# Designing a minibinder against a DUF427 protein

The target was a bacterial DUF427 domain-containing protein, possibly a single domain of a longer chain. Its site combined hydrophobic side chains on β-strands with charged residues and neighbouring loops.

Target sequence: MSFADRPDYRVDIHRRRNRITAEHDGRLIASTTAALLVDEQDHGLVFYFPRSDLQIELQRDPDAASRCPFKGQATYWRFDNDGDEPVCWSYEDPTEQVARLRNHVAFYQDRVIVRVGQAHPAVLGYGQP

Starting minibinder, 93 residues: GKVRIKVIVKYHEPDIDDDDIDTIIYVKELNQFFRARPKEVTIDVPADKTIHLQIIPDVPITGGVTVTVIGATVLSKVRSEEDGRILVDIELN

Here is the predicted structure of the unmutated complex.
Amino acid sequence: MSFADRPDYRVDIHRRRNRITAEHDGRLIASTTAALLVDEQDHGLVFYFPRSDLQIELQRDPDAASRCPFKGQATYWRFDNDGDEPVCWSYEDPTEQVARLRNHVAFYQDRVIVRVGQAHPAVLGYGQP
Amino acid sequence: GKVRIKVIVKYHEPDIDDDDIDTIIYVKELNQFFRARPKEVTIDVPADKTIHLQIIPDVPITGGVTVTVIGATVLSKVRSEEDGRILVDIELN
């Protein structure tokens, strides 16, 4: 099943202007002012961090895989060589409808503390990049 | 059990249209984020608890903020000096 079969399936992606951080075991692992908030039908809100804003190295988990019919093939990652479970995922080749997710990583929000922090100064009136 | 509440947020900014301010609501007891769409959201929260909400706008807020919670009594509403988010404690009815 895909967007062709379900054109009304909702995946809203919004660039979040807040400073958003991810922490694990008291360690800051990501900090960004350019997170993507994914508000998907029948899912909780998920924050995607630009890969360039990660502050730790990730190791690909070659044994973990899943496919979302709407977002594409998920790639899973672990913290360094000591981890034995994935802590985050990415869509390395996302579907066209969610192409914005490319080069972003989402952490499991029940394992990683995501904090939505200070709001960016607003662009008054109309101002979208 | 869960209790259903409705959270309604309105900002009184002189230079920003209220409809242009996107709000995330964090519920501490759920460790979950919710998004007002556009100015309200319904949330199922744990029963028989004091619930701690954080109202988090996507722009700096300098004016007043009206927070209405249907299904609960608001115990306190405090703007954080640290980052300007609105801390709202509620008691379920």
């Amino acid at each position: 099943m895909s967007f062709a079969d379900r054109p009304d399936y909702r995946v809203d992606i919004h660039r979040r202007r807040n400073r958003i951080t991810a922490e694990h075991d008291g360690r800051l692992i990501a900090s960004t002012t350019a997170a993507l908030l994914v508000d998907e039908q029948d899912h909780g809100l998920v924050f995607y961090f630009p890969r360039s804003d990660l502050q730790i190295e990730l190791q690909r988990d070659p044994d973990a895989a899943s496919r979302c019919p709407f977002k594409g093939q998920a790639t899973y990652w672990r913290f360094d060589n000591d981890g034995d479970e994935p802590v985050c995922w990415s869509y390395e080749d996302p579907t066209e409808q969610v192409a914005r997710l490319r080069n972003h990583v989402a952490f499991y929000q029940d394992r990683v503390i995501v904090r939505v922090g200070q709001a960016h100064p607003a662009v008054l009136g109309y101002g979208q990049p | 059990g869960k209790v259903r509440i409705k959270v309604i947020v309105k900002y009184h900014e002189p230079d920003i249209d209220d409809d242009d301010i996107d709000t995330i609501i964090y519920v501490k007891e759920l460790n979950q984020f919710f998004r007002a769409r556009p100015k309200e959201v319904t949330i199922d929260v744990p029963a028989d608890k004091t619930i701690h909400l954080q109202i988090i706008p996507d722009v700096p807020i300098t004016g007043g903020v009206t927070v209405t919670v249907i299904g609960a009594t608001v115990l306190s509403k405090v703007r954080s000096e640290e980052d300007g988010r609105i801390l709202v404690d509620i008691e379920l009815n």

Initially, binder Ile24, Phe33 and Ile56 covered a hydrophobic patch formed by target Leu37, Leu45, Phe47, Val114 and Val116. Salt bridges joined binder Asp22 to target Arg16, and binder Arg35 and Arg37 to target Asp39.

Every structure and binding outcome here came from prediction, not measurement. Each variant was made by mutating the best binder so far, called the reference, and was compared with it.

## 1. Position 22

The first variant had asparagine in place of Asp22, the loop residue paired with target Arg16. It scored level with the reference and was not kept. A backbone hydrogen bond replaced the salt bridge, while binder Arg35 gained a bridge to target Asp12, perhaps compensating.

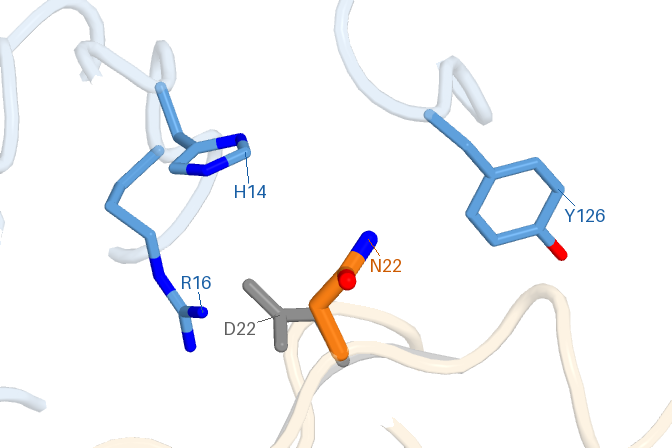
Asparagine (orange) in place of Asp22 (gray), with target His14, Arg16 and Tyr126 (blue). Here and below, any dashes link polar atoms that lie close in one sampled model; some don't hold up in repeat predictions, and the text doesn't count them.

## 2. Positions 35 and 37

Phenylalanine went in place of Arg35 and asparagine in place of Arg37. Both arginines had paired with target Asp39, and Arg35 had also rested on target Leu45. The variant underperformed in silico. In a shifted pose, Phe35 met target His14, Arg16 and Leu45, while Asn37 made no lasting contact. The new packing probably could not repay the lost salt bridges.

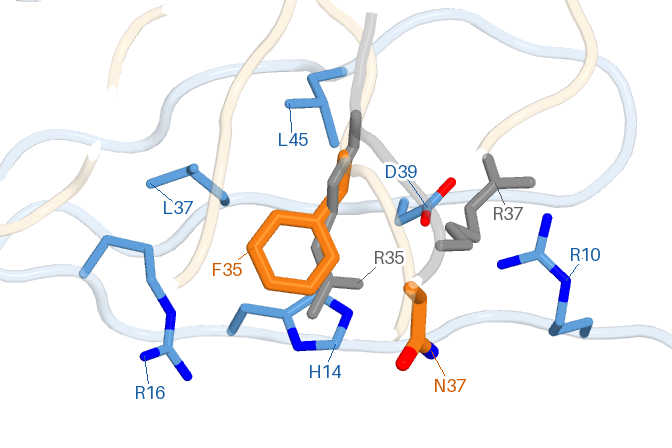
Phenylalanine in place of Arg35 and asparagine in place of Arg37, with target His14, Arg16, Asp39 and Leu45.

## 3. Position 22

Threonine was tried in place of Asp22, the partner of target Arg16. This mutation was predicted to impair binding. Thr22 hydrogen-bonded to the arginine without pairing its charge. Since neutral asparagine had been tolerated, threonine's branched shape may also have mattered.

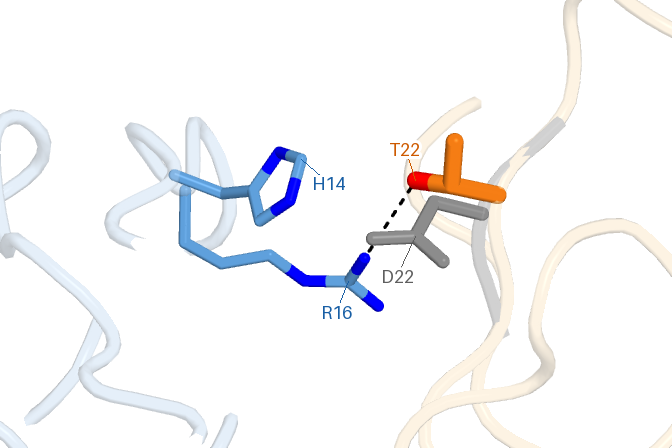
Threonine in place of Asp22, with target His14 and Arg16.

## 4. Positions 18 and 59

This variant carried serine in place of Asp18, which had no stable target contact, and tyrosine in place of Val59, which grazed target Ala119. Both lay in loops. It outperformed the starting design in silico and became the reference. Tyr59 packed against target Tyr126, while Ser18 remained unengaged. Aromatic packing was the likelier cause, although neither mutation was tested alone.

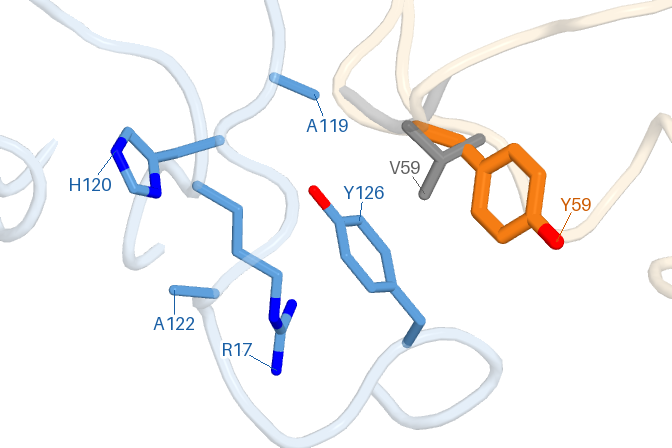
Tyrosine in place of Val59, with target Arg17, Ala119 and Tyr126.

## 5. Positions 24 and 60

Arginine went in place of Ile24, a strand residue lying against target Arg16, and alanine in place of Pro60, a loop residue against target Tyr126. The variant scored far below the reference, and no reliable pose emerged. Plausibly, a positive charge beside target Arg16 was unfavorable, or losing proline loosened the loop.

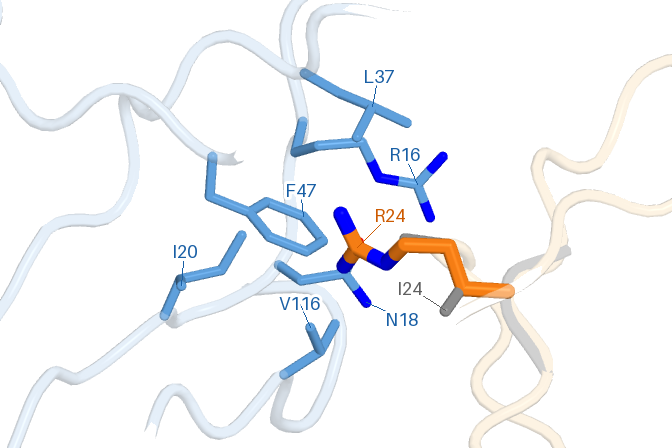
Arginine in place of Ile24, superimposed on the earlier pose, with target Arg16, Leu37 and Phe47.

## 6. Positions 33 and 56

Two strands changed, with tyrosine in place of Phe33 and glutamate in place of Ile56. Phe33 had covered target Leu45, Phe47, Val114 and Val116, the last shared with Ile56. Predicted binding was about unchanged, and the reference stood. Tyr33 kept some packing and hydrogen-bonded to the backbone of target Val114 and Val116. Glu56 still touched target Val116 and added a backbone hydrogen bond with target Arg16. These gains may have balanced losses elsewhere, including binder Asp83's salt bridge to target Arg115.

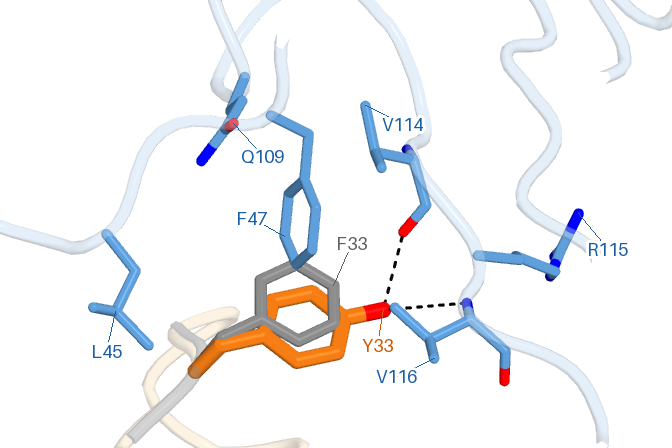
Tyrosine in place of Phe33, with target Leu45, Phe47, Val114 and Val116.

## 7. Positions 33 and 34

Aspartate was put in place of Phe33, on the hydrophobic patch, and valine in place of Phe34, which only brushed target Leu45. The result was expected to be a much weaker binder. Both new residues scarcely reached that leucine. Exchanging an aromatic ring for a charge on a nonpolar surface was probably the main cost.

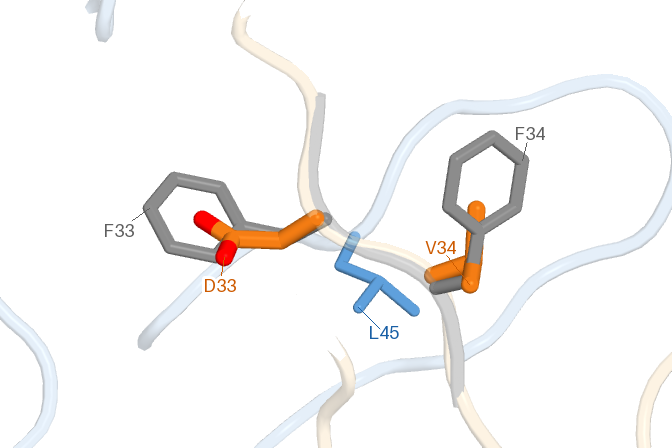
Aspartate in place of Phe33 and valine in place of Phe34, with target Leu45 and the old binder overlaid on the new pose.

## 8. Positions 22 and 58

Threonine in place of Asp22 was combined with lysine in place of Asp58. Both loop aspartates had contacted target Arg16, and Asp22 also touched target His14. The pair was expected to reduce affinity sharply. Thr22 retained only a backbone hydrogen bond to the arginine, and Lys58 hardly engaged the target. Removing negative charges and adding a positive one near an arginine was likely unfavorable.

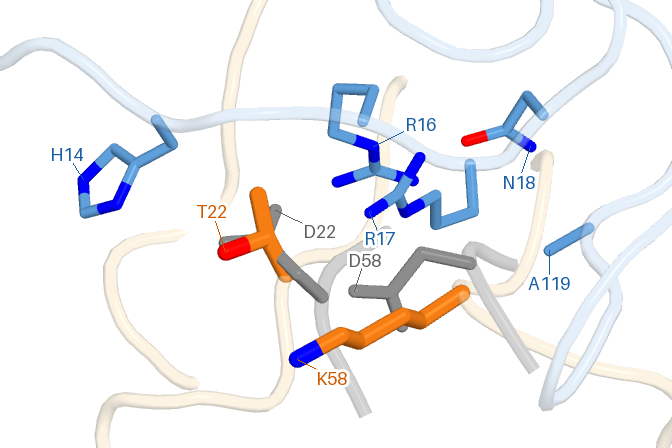
Lysine in place of Asp58 and threonine in place of Asp22, with target His14, Arg16 and Asn18.

## 9. Positions 22 and 83

Phenylalanine went in place of Asp22 and alanine in place of Asp83, loop residues that had paired with target Arg16 and Arg115, respectively. The variant underperformed badly in silico. Phe22 lay against target His14, Arg16 and Leu37, and Ala83 against target Gly117. Nonpolar contact apparently could not substitute for the salt bridges.

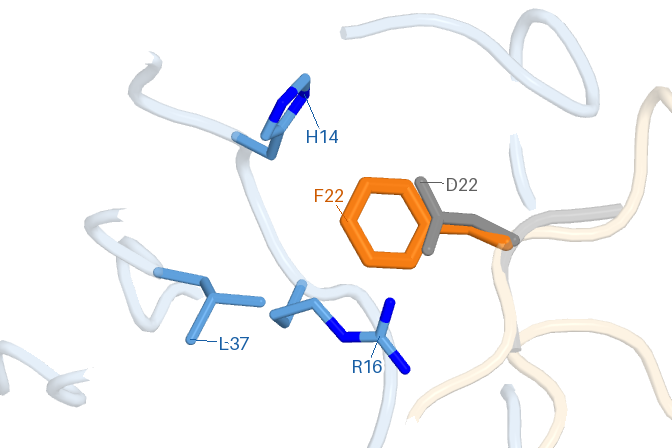
Phenylalanine in place of Asp22, with target His14, Arg16 and Leu37.

## 10. Position 83

The only mutation was asparagine in place of Asp83, the partner of target Arg115. It was predicted to impair binding severely, and the binder could not be placed with confidence. Because these side chains are similar in shape, charge probably mattered: Asp83 may have offset repulsion between binder Arg85 and target Arg115.

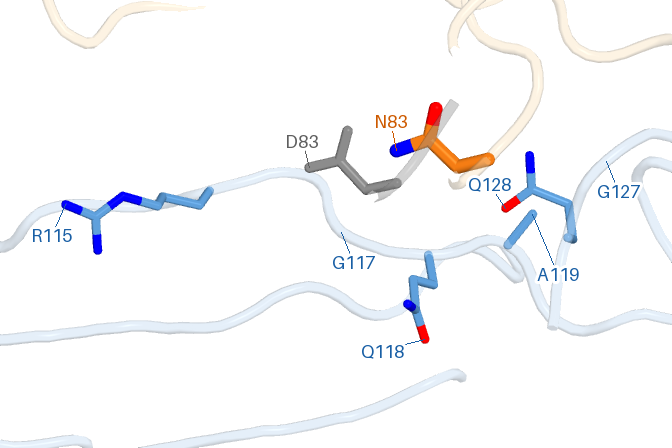
Asparagine in place of Asp83, with target Arg115, Gly117 and Gln118.

## 11. Position 33

Valine was tried in place of Phe33, which spanned the hydrophobic patch. This variant scored far below the reference. Val33 still reached target Leu45 and Phe47, but not Val114 or Val116, suggesting that the position needed size as well as hydrophobicity.

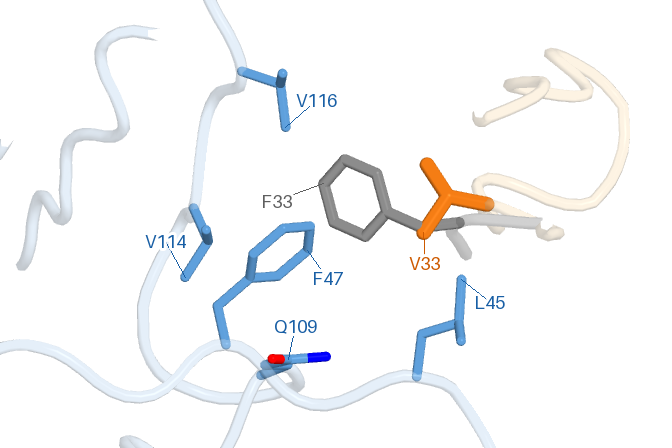
Valine in place of Phe33, with target Leu45, Phe47, Val114 and Val116.

## 12. Position 85

Aspartate went in place of Arg85, a strand residue that lay against target Arg115 and hydrogen-bonded to the backbone of target Val116. The mutation was predicted to improve binding and was carried forward. Asp85 only skimmed target Gln118, while binder Gln54 now bonded to the Val116 backbone. Relief of repulsion between the arginines was a likely explanation.

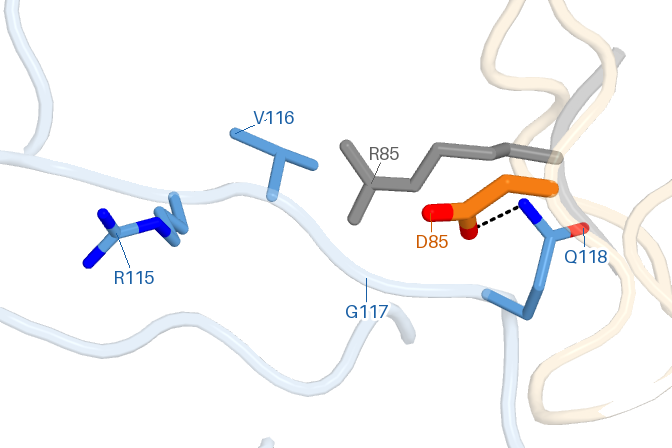
Aspartate in place of Arg85, with target Arg115, Val116, Gly117 and Gln118.

## 13. Positions 38 and 83

This variant had lysine in place of Pro38, a loop residue without a steady partner, and asparagine in place of Asp83, which now only grazed target Gln118. It scored on a par with the reference and was set aside. Neither position gained contacts, although binder Gly84 formed a backbone hydrogen bond with target Gln118. Unlike in variant 10, Asp83's charge seemed dispensable, perhaps because binder Arg85 was gone.

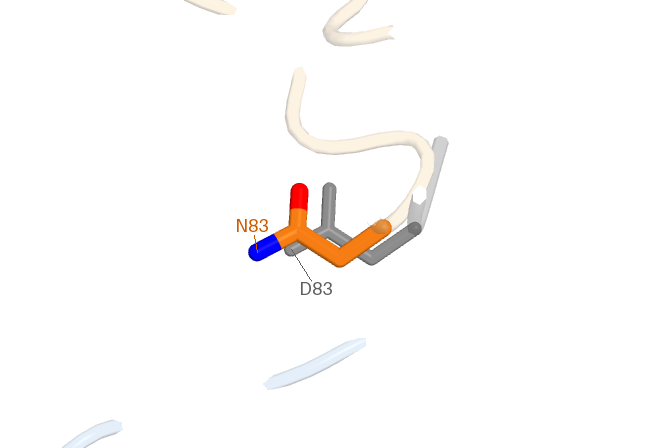
Asparagine in place of Asp83, with no target residue near enough to draw.

## 14. Positions 38 and 80

Lysine in place of Pro38 was paired with aspartate in place of Ser80, on a strand. Neither original residue had a lasting target contact. Expected affinity was essentially the same, so the reference remained. The new side chains also stayed unengaged, which probably explained the tolerance.

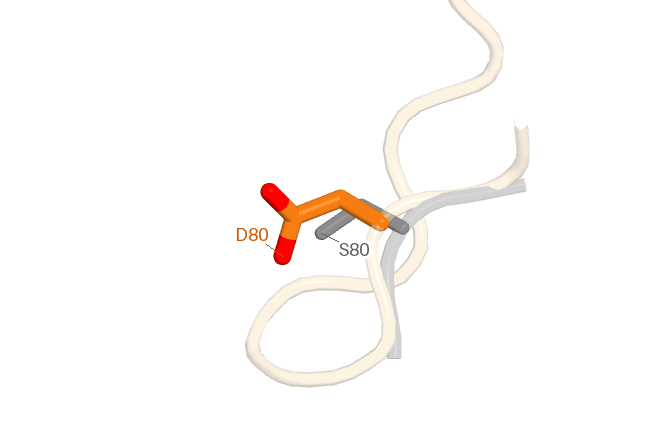
Aspartate in place of Ser80, with no target residue in range.

## 15. Position 86

Valine went in place of Ile86, a strand residue that brushed target Gln118. The variant was expected to be a weaker binder. Val86 made no steady contact, and binder Gln54 lost its hydrogen bond to target Val116. The smaller side chain may have acted indirectly by altering the binder's own packing.

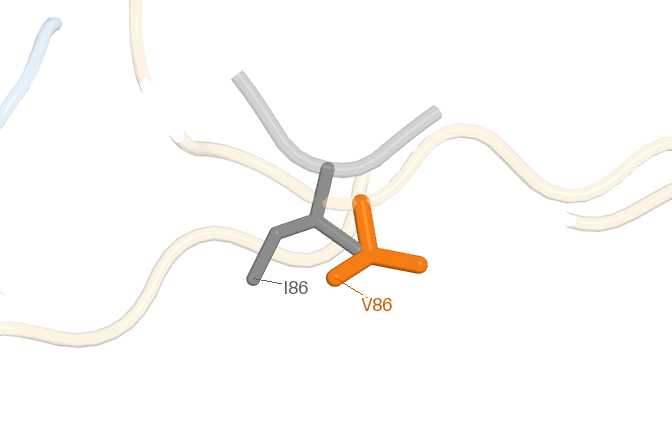
Valine in place of Ile86, with no target residue close enough to show.

## 16. Positions 3 and 11

The first strand received lysine in place of Val3 and phenylalanine in place of Tyr11, neither of which had held a target contact. The variant roughly matched the reference in silico and was not retained. The interface was unchanged, consistent with both positions lying outside it.

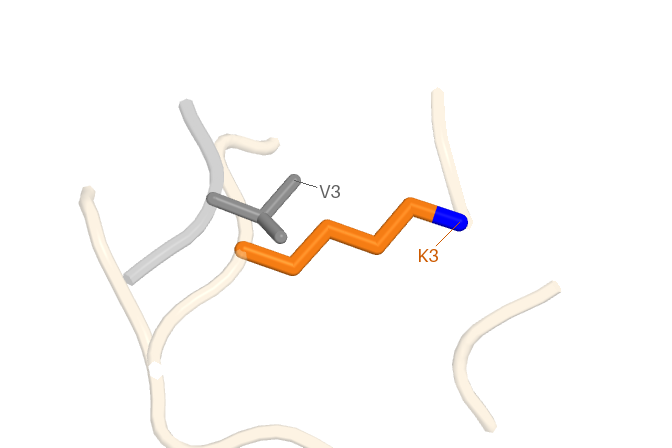
Lysine in place of Val3, with no target residue nearby.

## 17. Positions 83 and 85

Asparagine went in place of Asp83 and valine in place of Asp85, both of which had only skimmed target Gln118. The combination was expected to enhance affinity and became the reference. Both new residues packed against target Gly117. Target Gln118 formed a backbone-to-backbone hydrogen bond with Asn83 and also bonded to binder Arg79. Asn83 had brought no gain in variant 13, so valine, alone or together with it, probably allowed a closer fit.

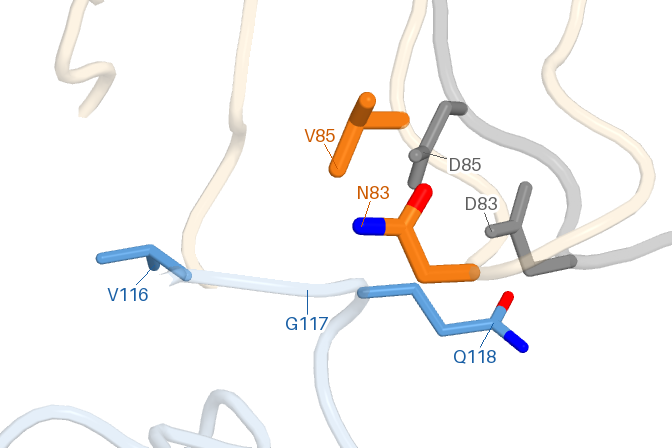
Asparagine in place of Asp83 and valine in place of Asp85, with target Val116, Gly117 and Gln118.

## The resulting design

Variant 17 was the best overall and scored far above the starting design, with a confidently predicted interface. It carried Ser18, Tyr59, Asn83 and Val85.

Final sequence: GKVRIKVIVKYHEPDIDSDDIDTIIYVKELNQFFRARPKEVTIDVPADKTIHLQIIPDYPITGGVTVTVIGATVLSKVRSEENGVILVDIELN

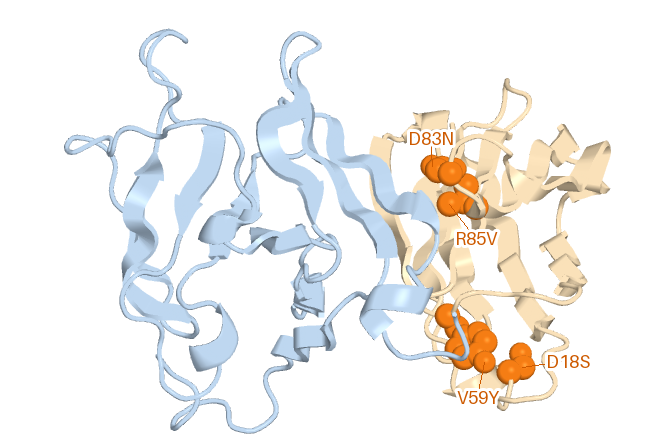
The final complex, with the target pale blue, the binder pale orange and side chains that differ from the start as orange spheres.

## What this target wants from a binder

The predictions favored a large aromatic residue at binder position 33, over target Leu45, Phe47, Val114 and Val116, with hydrophobic Ile24 alongside. Around this core they favored complementary charges: binder Asp22 and Asp58 near target Arg16, and binder Arg35 and Arg37 near target Asp39, although asparagine was tolerated at 22. At the edges, the favored design set Tyr59 against target Tyr126, kept Pro60 and Ile86, and placed compact, neutral Asn83 and Val85 against target Gly117. Several of these preferences rested on paired mutations and were therefore less certain.

The predictions argued against small or charged residues at 33, threonine at 22, positive charges facing target Arg16 or Arg115, and trading salt bridges for nonpolar bulk. They also disfavored removing binder Asp83 while Arg85 remained, so a mutation's predicted value depended on its neighbours.